# Substitutions in a minibinder against an ASCH domain-containing protein

Target, an ASCH domain-containing protein from Pseudomonadota: MRALSIRQPWCWLIVRPDLTDAARAAAIAAGTLKDIENRSWPTKVRGRVLIHASKGMTRAEYEAAQDPLWPVGGPTIELPPFDQLQRGGIVGVATIDGCVAPSDRTSPWHIEGQYGFHVVESKPLPFVACKEHSTFSKLRQRSPRSCGNCSNLESSHERDY

Starting binder, 81 residues: MSKYLKALKFLRKEVKKLKIVKEHKDFILNAISVLENPERFGASKEILKVLVEKIKRKLKKEGIKDKEIDKKIKIVEDYLK

In silico complex, binder last:
């Protein structure tokens, strides 16, 4: 099974280990689970993927995730304390069912100018420490044998949001 | 193009040029997208008003003092009344 590496706290906003059955269903209906993973490139990867929380997180990212664009006027999303967010391992599983072009944005989680990997059916898993490598490249539209212009896309690398 | 949409187009252009925290810039640009096409994002008029207030708060936090930006934000606010 492939894995998608995501920075905290965005990883937590997808997986939402704090939400159980009915509360989870209500949050999905209210649009409070993050359903887009943003990248500067598209992907053809579909199906079940592990969610890997990468090691990096800035204070600015943590503060921004506490005041997301959506749901405006809904309940505040309370993040775990900065130092208690799990990083450097597998934290869950989700399904990639699509890749949304920048021109087709409809989710408030979808950043302007980026491709959005549409993620659904997220589920928290017990934390398993592991390294982030090779898995990230498999979720891009390019295989390891992609054309030589991959370096140009790498230079435009954007942070997850 | 309406006065409202012209104001949003101006704001998008100016915000892209600002040297501010990435997360604030991304929020503001996304909020402008919702304001431009509320039906596409399922946003009510009340949500749009709150988004404008959040834009203003983030610009203030970044210390942005720009009369033309303030003028265009006022145009947007007036249309949402």
């Amino acid at each position: 099974m492939r894995a998608l590496s995501i920075r905290q706290p965005w990883c937590w906003l997808i997986v939402r280990p704090d939400l159980t059955d009915a509360a989870r269903a209500a949050a999905i209906a209210a649009g409070t689970l993050k359903d887009i993973e943003n990248r500067s490139w598209p992907t053809k990867v579909r199906g079940r993927v592990l969610i890997h929380a990468s090691k990096g997180m800035t204070r600015a990212e943590y503060e921004a995730a506490q005041d997301p664009l959506w749901p405006v006027g809904g309940p505040t999303i309370e993040l775990p304390p900065f130092d208690q967010l799990q990083r450097g391992g597998i934290v869950g599983v989700a399904t990639i069912d699509g890749c949304v072009a920048p021109s087709d944005r409809t989710s408030p989680w979808h950043i302007e100018g980026q491709y959005g990997f549409h993620v659904v059916e997220s589920k928290p898993l017990p934390f398993v420490a592991c390294k982030e490598h090779s898995t990230f490249s498999k979720l891009r539209q390019r295989s390891p044998r992609s054309c030589g212009n991959c370096s140009n896309l790498e230079s435009s690398h954007e942070r997850d949001y | 193009m309406s006065k409202y949409l012209k104001a949003l187009k101006f704001l998008r252009k100016e915000v892209k040029k600002l040297k501010i925290v990435k997360e604030h810039k991304d929020f503001i640009l996304n909020a402008i997208s919702v304001l431009e096409n509320p039906e596409r994002f399922g946003a009510s008029k009340e949500i749009l008003k709150v988004l404008v207030e959040k834009i203003k708060r983030k610009l203030k936090k970044e210390g942005i003092k720009d009369k033309e930006i303030d003028k265009k934000i006022k145009i947007v606010e007036d249309y949402l009344k």

The site centres on two stretches of the target. One runs from a helix bearing Ala60, Glu61 and Ala64 into a loop containing Asp67, Pro68, Leu69, Trp70 and Val72. The other is the loop from Ser103 to Glu112. The binder meets them with its first three helices and the loop after helix 2.

All structures and effects here come from prediction, not measurement, and real binding may differ. Each candidate is compared with the baseline, the best design up to that point.

## Arg40→Tyr

The model suggests that Arg40→Tyr leaves affinity far lower than before. In the baseline, this binder loop residue hydrogen bonds to the backbone of target Ser103 and Arg105. With tyrosine, the complex cannot be placed reliably. Arginine offers several donors on a flexible chain, which a rigid ring with one hydroxyl probably cannot replace.

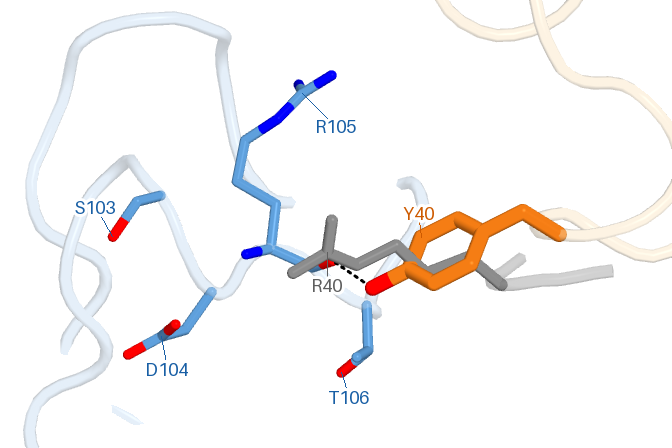
Arg40→Tyr beside target Ser103, Arg105 and Thr106, with the old side chain gray, the new one orange and target residues blue. These views use one predicted model apiece and draw its polar contacts as dashes; the text counts only contacts that most of the models share.

## Asn30→Arg, Phe41→Glu and Ile47→Glu

Provided these substitutions are present, the binder's hold is expected to loosen. In the baseline, helix 2's Asn30 rests on target Ile111 and hydrogen bonds to the Glu112 backbone. The binder's loop residue Phe41 lies against target Arg105, Thr106 and Ser107, while Ile47 in helix 3 meets target Trp70 and Val72. The candidate has no dependable binding geometry. Charging all these packing positions may be costly, but their effects cannot be separated.

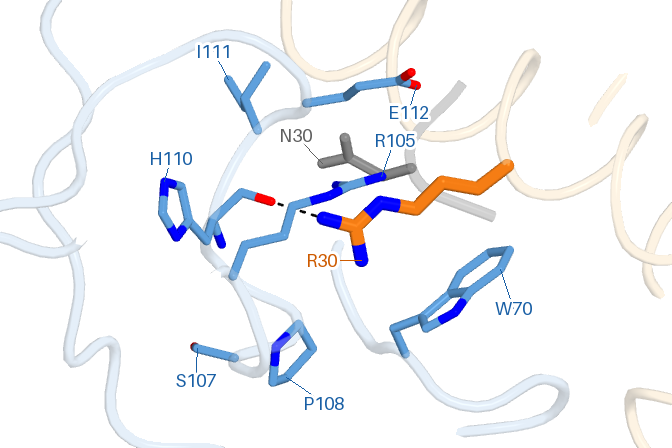
Asn30→Arg with target residues including Arg105, Ile111 and Glu112.

## Lys22→Pro, Phe41→Lys and Ile47→Glu

Looking at this combination, the predicted binding verdict is strongly unfavorable. Binder Lys22, in helix 2, only grazes target Arg159 and Tyr161. The other substitutions turn nonpolar interface side chains into charged ones, a likelier source of trouble. The candidate's placement is too uncertain to confirm this.

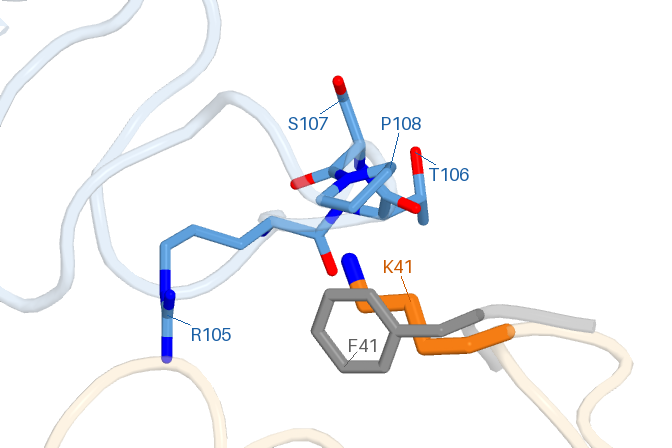
Phe41→Lys near target Arg105 to Pro108, with the variant laid onto the earlier design's pose.

## Gly42→Trp

The computed outcome of Gly42→Trp is a loss of binding. This binder loop glycine makes only glancing contact with target Trp70, and the tryptophan version yields no trustworthy complex. The contacts do not explain the loss. Glycine may allow a loop shape that a bulky residue disfavors.

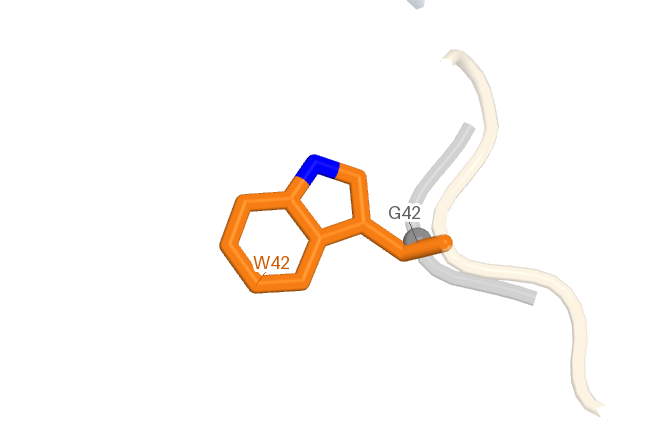
Gly42→Trp, with no target residue close enough to be drawn.

## Phe41→Lys

With Phe41→Lys installed, the design is predicted to prove a far inferior binder. No reliable arrangement replaces the ring's packing against target Arg105 to Ser107. This substitution is therefore enough for a large loss on its own. Lysine lacks a broad nonpolar face and would bring positive charge near target Arg105, and either could contribute.

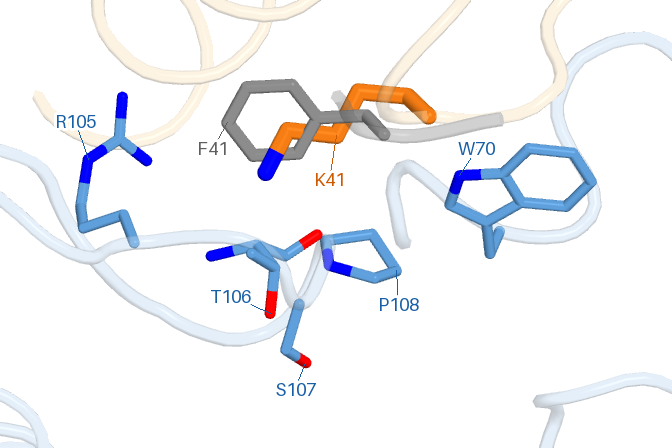
Phe41→Lys with target Trp70 and Arg105 to Pro108.

## Lys16→Ser, Phe41→Met and Ile47→Phe

The model suggests that these substitutions leave affinity much lower than before. Serine cannot keep the salt bridge from Lys16, in binder helix 1, to target Glu112. Positions 41 and 47 stay nonpolar but change shape. The complex is again unresolved, so no single substitution can be blamed, though keeping those positions hydrophobic does not suffice here.

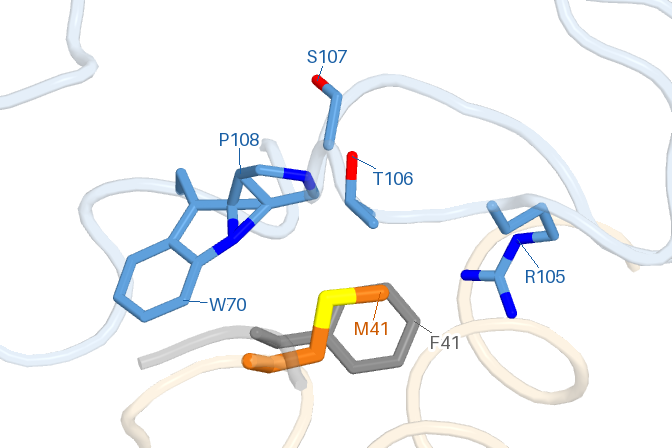
Phe41→Met with target Trp70 and Arg105 to Pro108.

## Arg40→His

Provided Arg40→His is present, the binder's hold is predicted to loosen. Histidine merely brushes target Arg105 and Thr106, and arginine's hydrogen bonds to the backbone are gone. Packing is also lost between binder Glu23 and target Ala60, binder Phe41 and target Arg105, and binder Ile47 and target Trp70. Taken with the tyrosine result, this suggests that arginine's reach and donors help seat the wider interface.

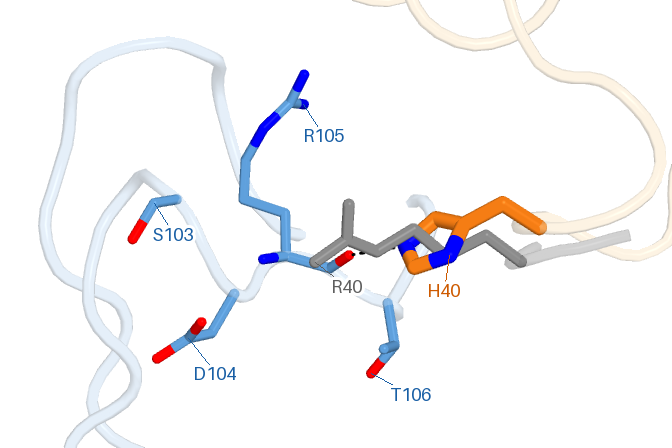
Arg40→His beside target Ser103 to Thr106.

## Ala43→Ile

Looking at Ala43→Ile, the modelled binding verdict is favorable. Both side chains lie against target Trp70 from the binder loop preceding helix 3. The partner is unchanged, but the larger, branched isoleucine probably covers more of the indole ring. Ile43 is carried into the baseline.

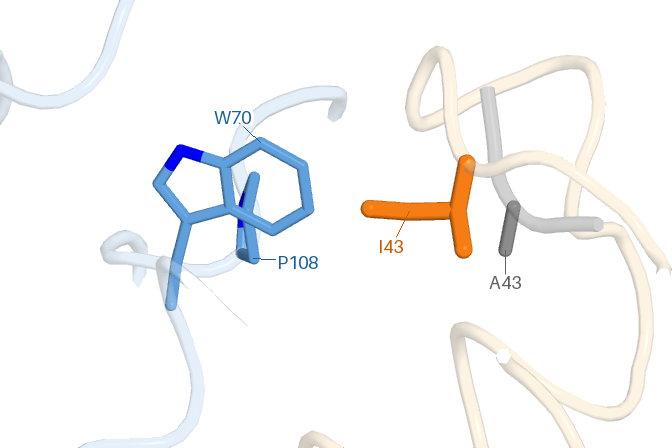
Ala43→Ile beside target Trp70 and Pro108.

## Glu23→Pro and Phe27→Gln

The predicted outcome of this helix 2 pair is a gain in binding. Binder Glu23 packs on target Glu61 and Ala64, bringing its negative charge close to that of Glu61. Proline removes this pairing, suits the first turn of a helix, and rests against target Ala60, Glu61 and Tyr161.

Binder Phe27 lies on target Pro68 and Leu69. Glutamine keeps the Leu69 contact and both packs on Ala64 and hydrogen bonds to its backbone. Elsewhere, binder Val21 and His24 gain contact with target Ala60 and Ala64 respectively, and binder Lys58 bonds to the target's Asp67 backbone. This candidate cannot apportion the gain, and both substitutions join the baseline.

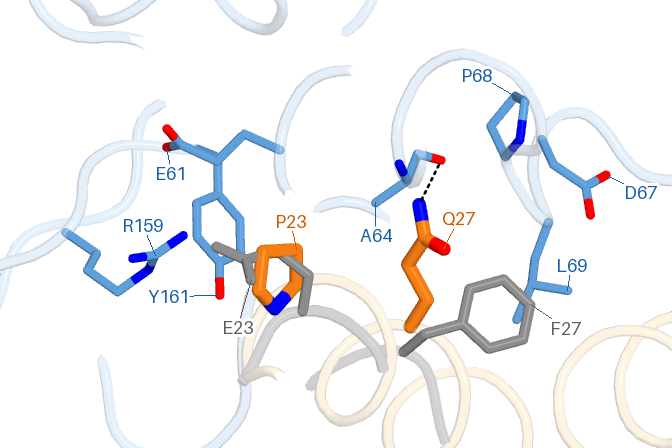
Glu23→Pro and Phe27→Gln with target residues including Glu61, Ala64, Pro68 and Leu69.

## Phe41→Glu and Ile47→Glu

With these glutamates installed, the design is expected to prove a much inferior binder. Binder Phe41 now spans target Arg105 to Pro108, whereas Glu41 finds no lasting partner, despite having the opposite charge to Arg105. Binder Glu47 still meets target Val72, as isoleucine does. Binder Arg40 also loses its bonds to the target backbone, hinting that the ring helps position its neighbor, although Glu47 may share the blame.

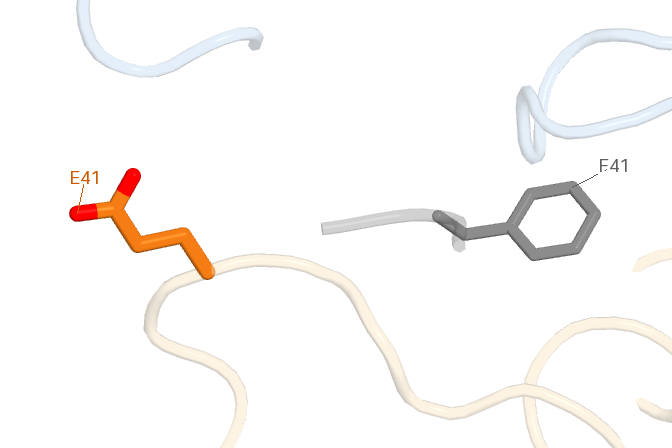
Phe41→Glu, with the old binder laid onto the new pose and no target residue close enough to be drawn.

## Gln27→Phe

The model suggests that Gln27→Phe leaves affinity lower than before. The restored ring returns to target Pro68 and Leu69, giving up both the packing and the hydrogen bond at Ala64. Because binder Pro23 stays, this reversal isolates a benefit of glutamine in this setting. Satisfying the target backbone appears to matter more here than adding nonpolar bulk.

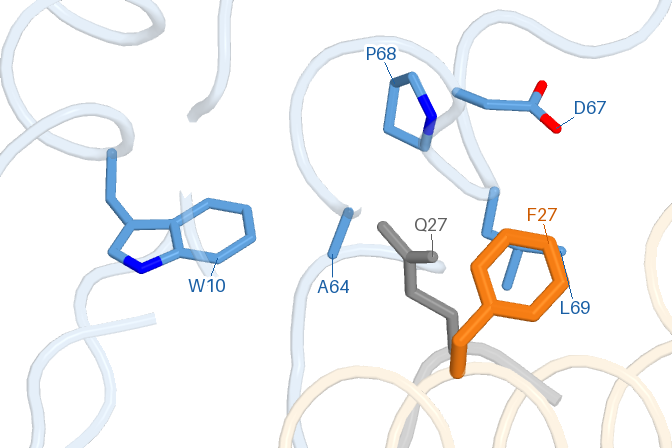
Gln27→Phe with target residues including Ala64, Pro68 and Leu69.

## Asp26→Asn and Leu51→Lys

Provided this pair is present, the binder's modelled hold loosens. In helix 2, Asn26 keeps aspartate's contact with target Ile111 and adds Tyr161. In helix 3, Leu51 sits against target Leu69, Trp70 and Val72. Lysine retains Trp70 and hydrogen bonds to the Leu69 backbone, but both it and binder Val50 lose Val72. The thinner hydrophobic packing is the likelier cause, though neither substitution is tested alone.

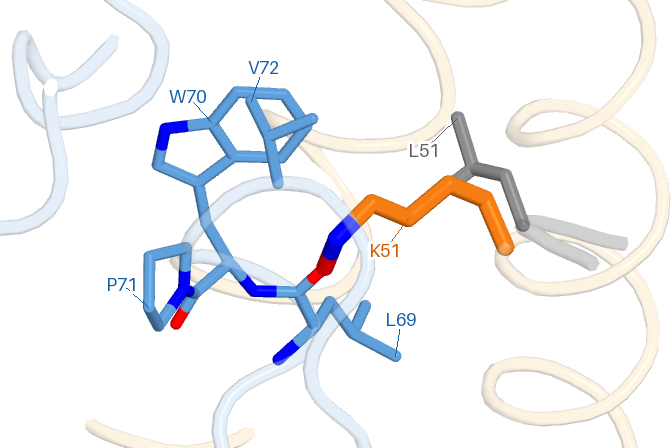
Leu51→Lys beside target Leu69 to Val72.

## Lys22→Gly

Looking at Lys22→Gly, the predicted binding verdict is neutral. The binder's lysine only skims target Ile111, Gln114 and Tyr161, and glycine makes no persistent contact. This side chain seems to contribute little from the edge of the interface. The baseline keeps Lys22.

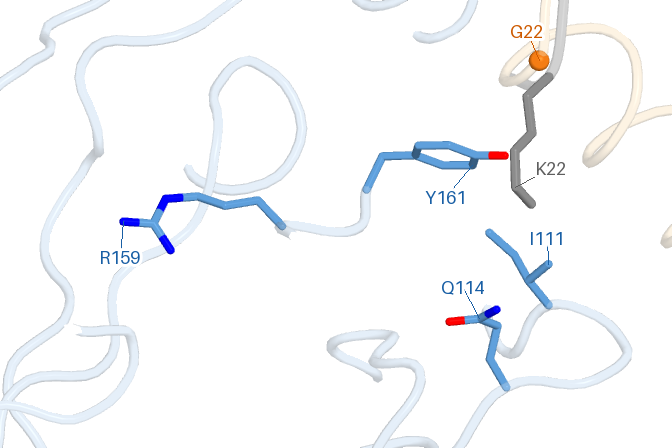
Lys22→Gly near target Ile111, Gln114, Arg159 and Tyr161.

## Asn30→Ser, Ile55→Leu and Lys58→Glu

The expected outcome of these substitutions is a loss of binding. In the current baseline, binder Asn30 hydrogen bonds to target Arg105 and the backbone of Pro108 and His110. The shorter serine keeps only the Pro108 bond. In helix 3, Leu55 drops isoleucine's faint contact with target Leu69. Binder Glu58 still rests on Leu69, but trades lysine's bond to the target's Asp67 backbone for a like-charge approach to that residue.

Binder Lys16 also loses its salt bridge to target Glu112, and binder His24 leaves target Ala64. Both Ser30 and Glu58 are plausible causes.

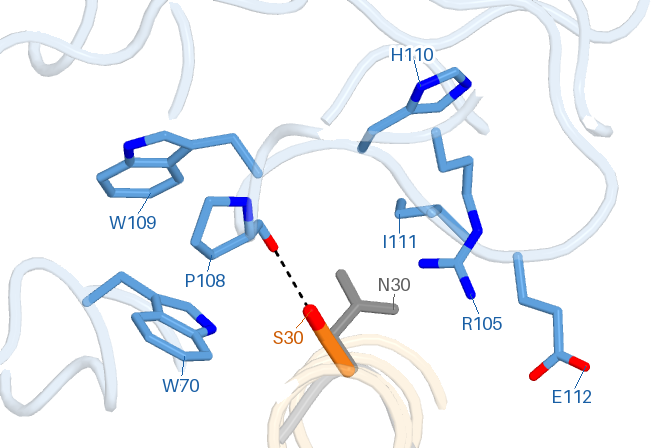
Asn30→Ser with target residues including Arg105, Pro108 and His110.

## Ser33→Val

With Ser33→Val installed, the design is predicted to prove a far inferior binder. This helix 2 serine hydrogen bonds to target Arg105, while valine can only press against it. The size of the loss suggests that the arginine needs a polar partner here, and that a branched hydrocarbon may also crowd it.

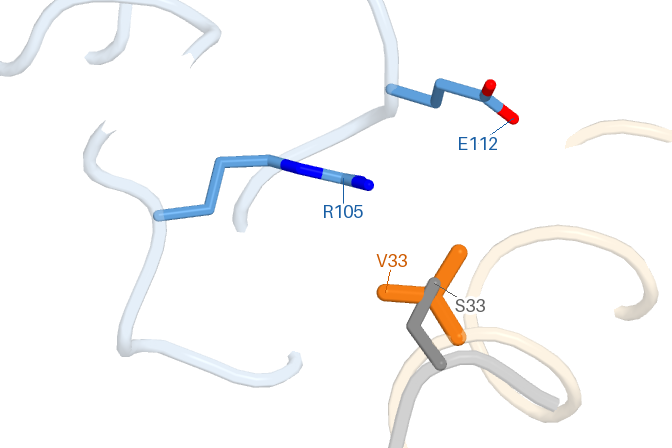
Ser33→Val with target Arg105 and Glu112.

## Asp26→Asn, Ile55→Leu and Asp70→Leu

The model suggests that these substitutions leave affinity higher than before. Binder position 26 packs on target Ile111 either way, and position 55 stays marginal to target Leu69. Binder position 70, in helix 4, has no stable target contact before or after. These contacts do not account for the gain. Removing two negative charges or stabilizing the binder's helices might help, but no substitution can be credited individually. All three are carried forward.

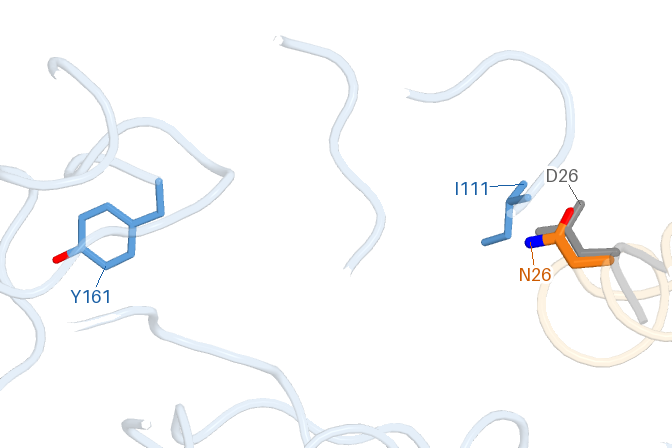
Asp26→Asn beside target Ile111 and Tyr161.

## The resulting design

The best design overall carries Glu23→Pro, Asp26→Asn, Phe27→Gln, Ala43→Ile, Ile55→Leu and Asp70→Leu. It is predicted to bind far better than the starting design, with a confidently modelled interface.

Final binder: MSKYLKALKFLRKEVKKLKIVKPHKNQILNAISVLENPERFGISKEILKVLVEKLKRKLKKEGIKDKEILKKIKIVEDYLK

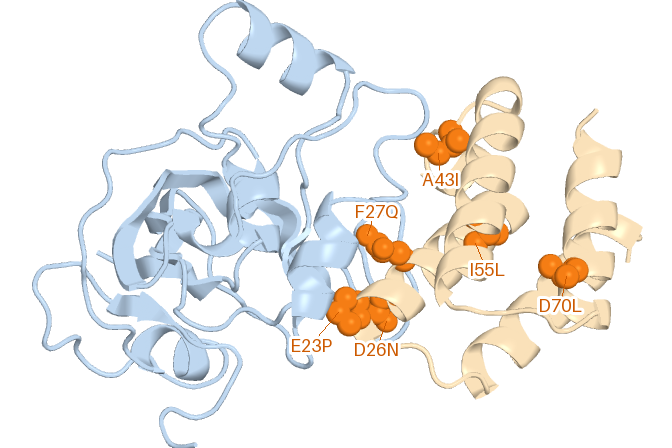
The whole final complex, with the target pale blue, the binder pale orange and side chains that differ from the start as orange spheres.

## What this target wants from a binder

At the target's Ser103 to Glu112 loop, the predictions favor well-placed hydrogen bonds beside an aromatic ring. Binder Arg40 reaches the backbone, Ser33 and Asn30 engage target Arg105, and binder Phe41 covers the stretch from Arg105 to Pro108. The evidence is most direct for Ser33, Arg40 and Phe41, each of which fares worse when replaced alone.

Around target Trp70 and Val72, they favor aliphatic side chains, with Ile43 tested directly and Ile47, Val50 and Leu51 supported by contacts or combined substitutions. Near target Ala60 to Ala64, they favor a backbone-bonding glutamine at binder position 27, alongside uncharged Pro23. The final model also pairs binder Arg12 and Lys16 with target Glu112, and places binder Lys58 and Lys61 by target Asp67.

The predictions argue against tyrosine or histidine at binder position 40, charge at 41, tryptophan at 42, valine at 33 and phenylalanine at 27. More tentatively, they discourage charges at 47 and 51, and acidic side chains facing target Glu61 or Asp67.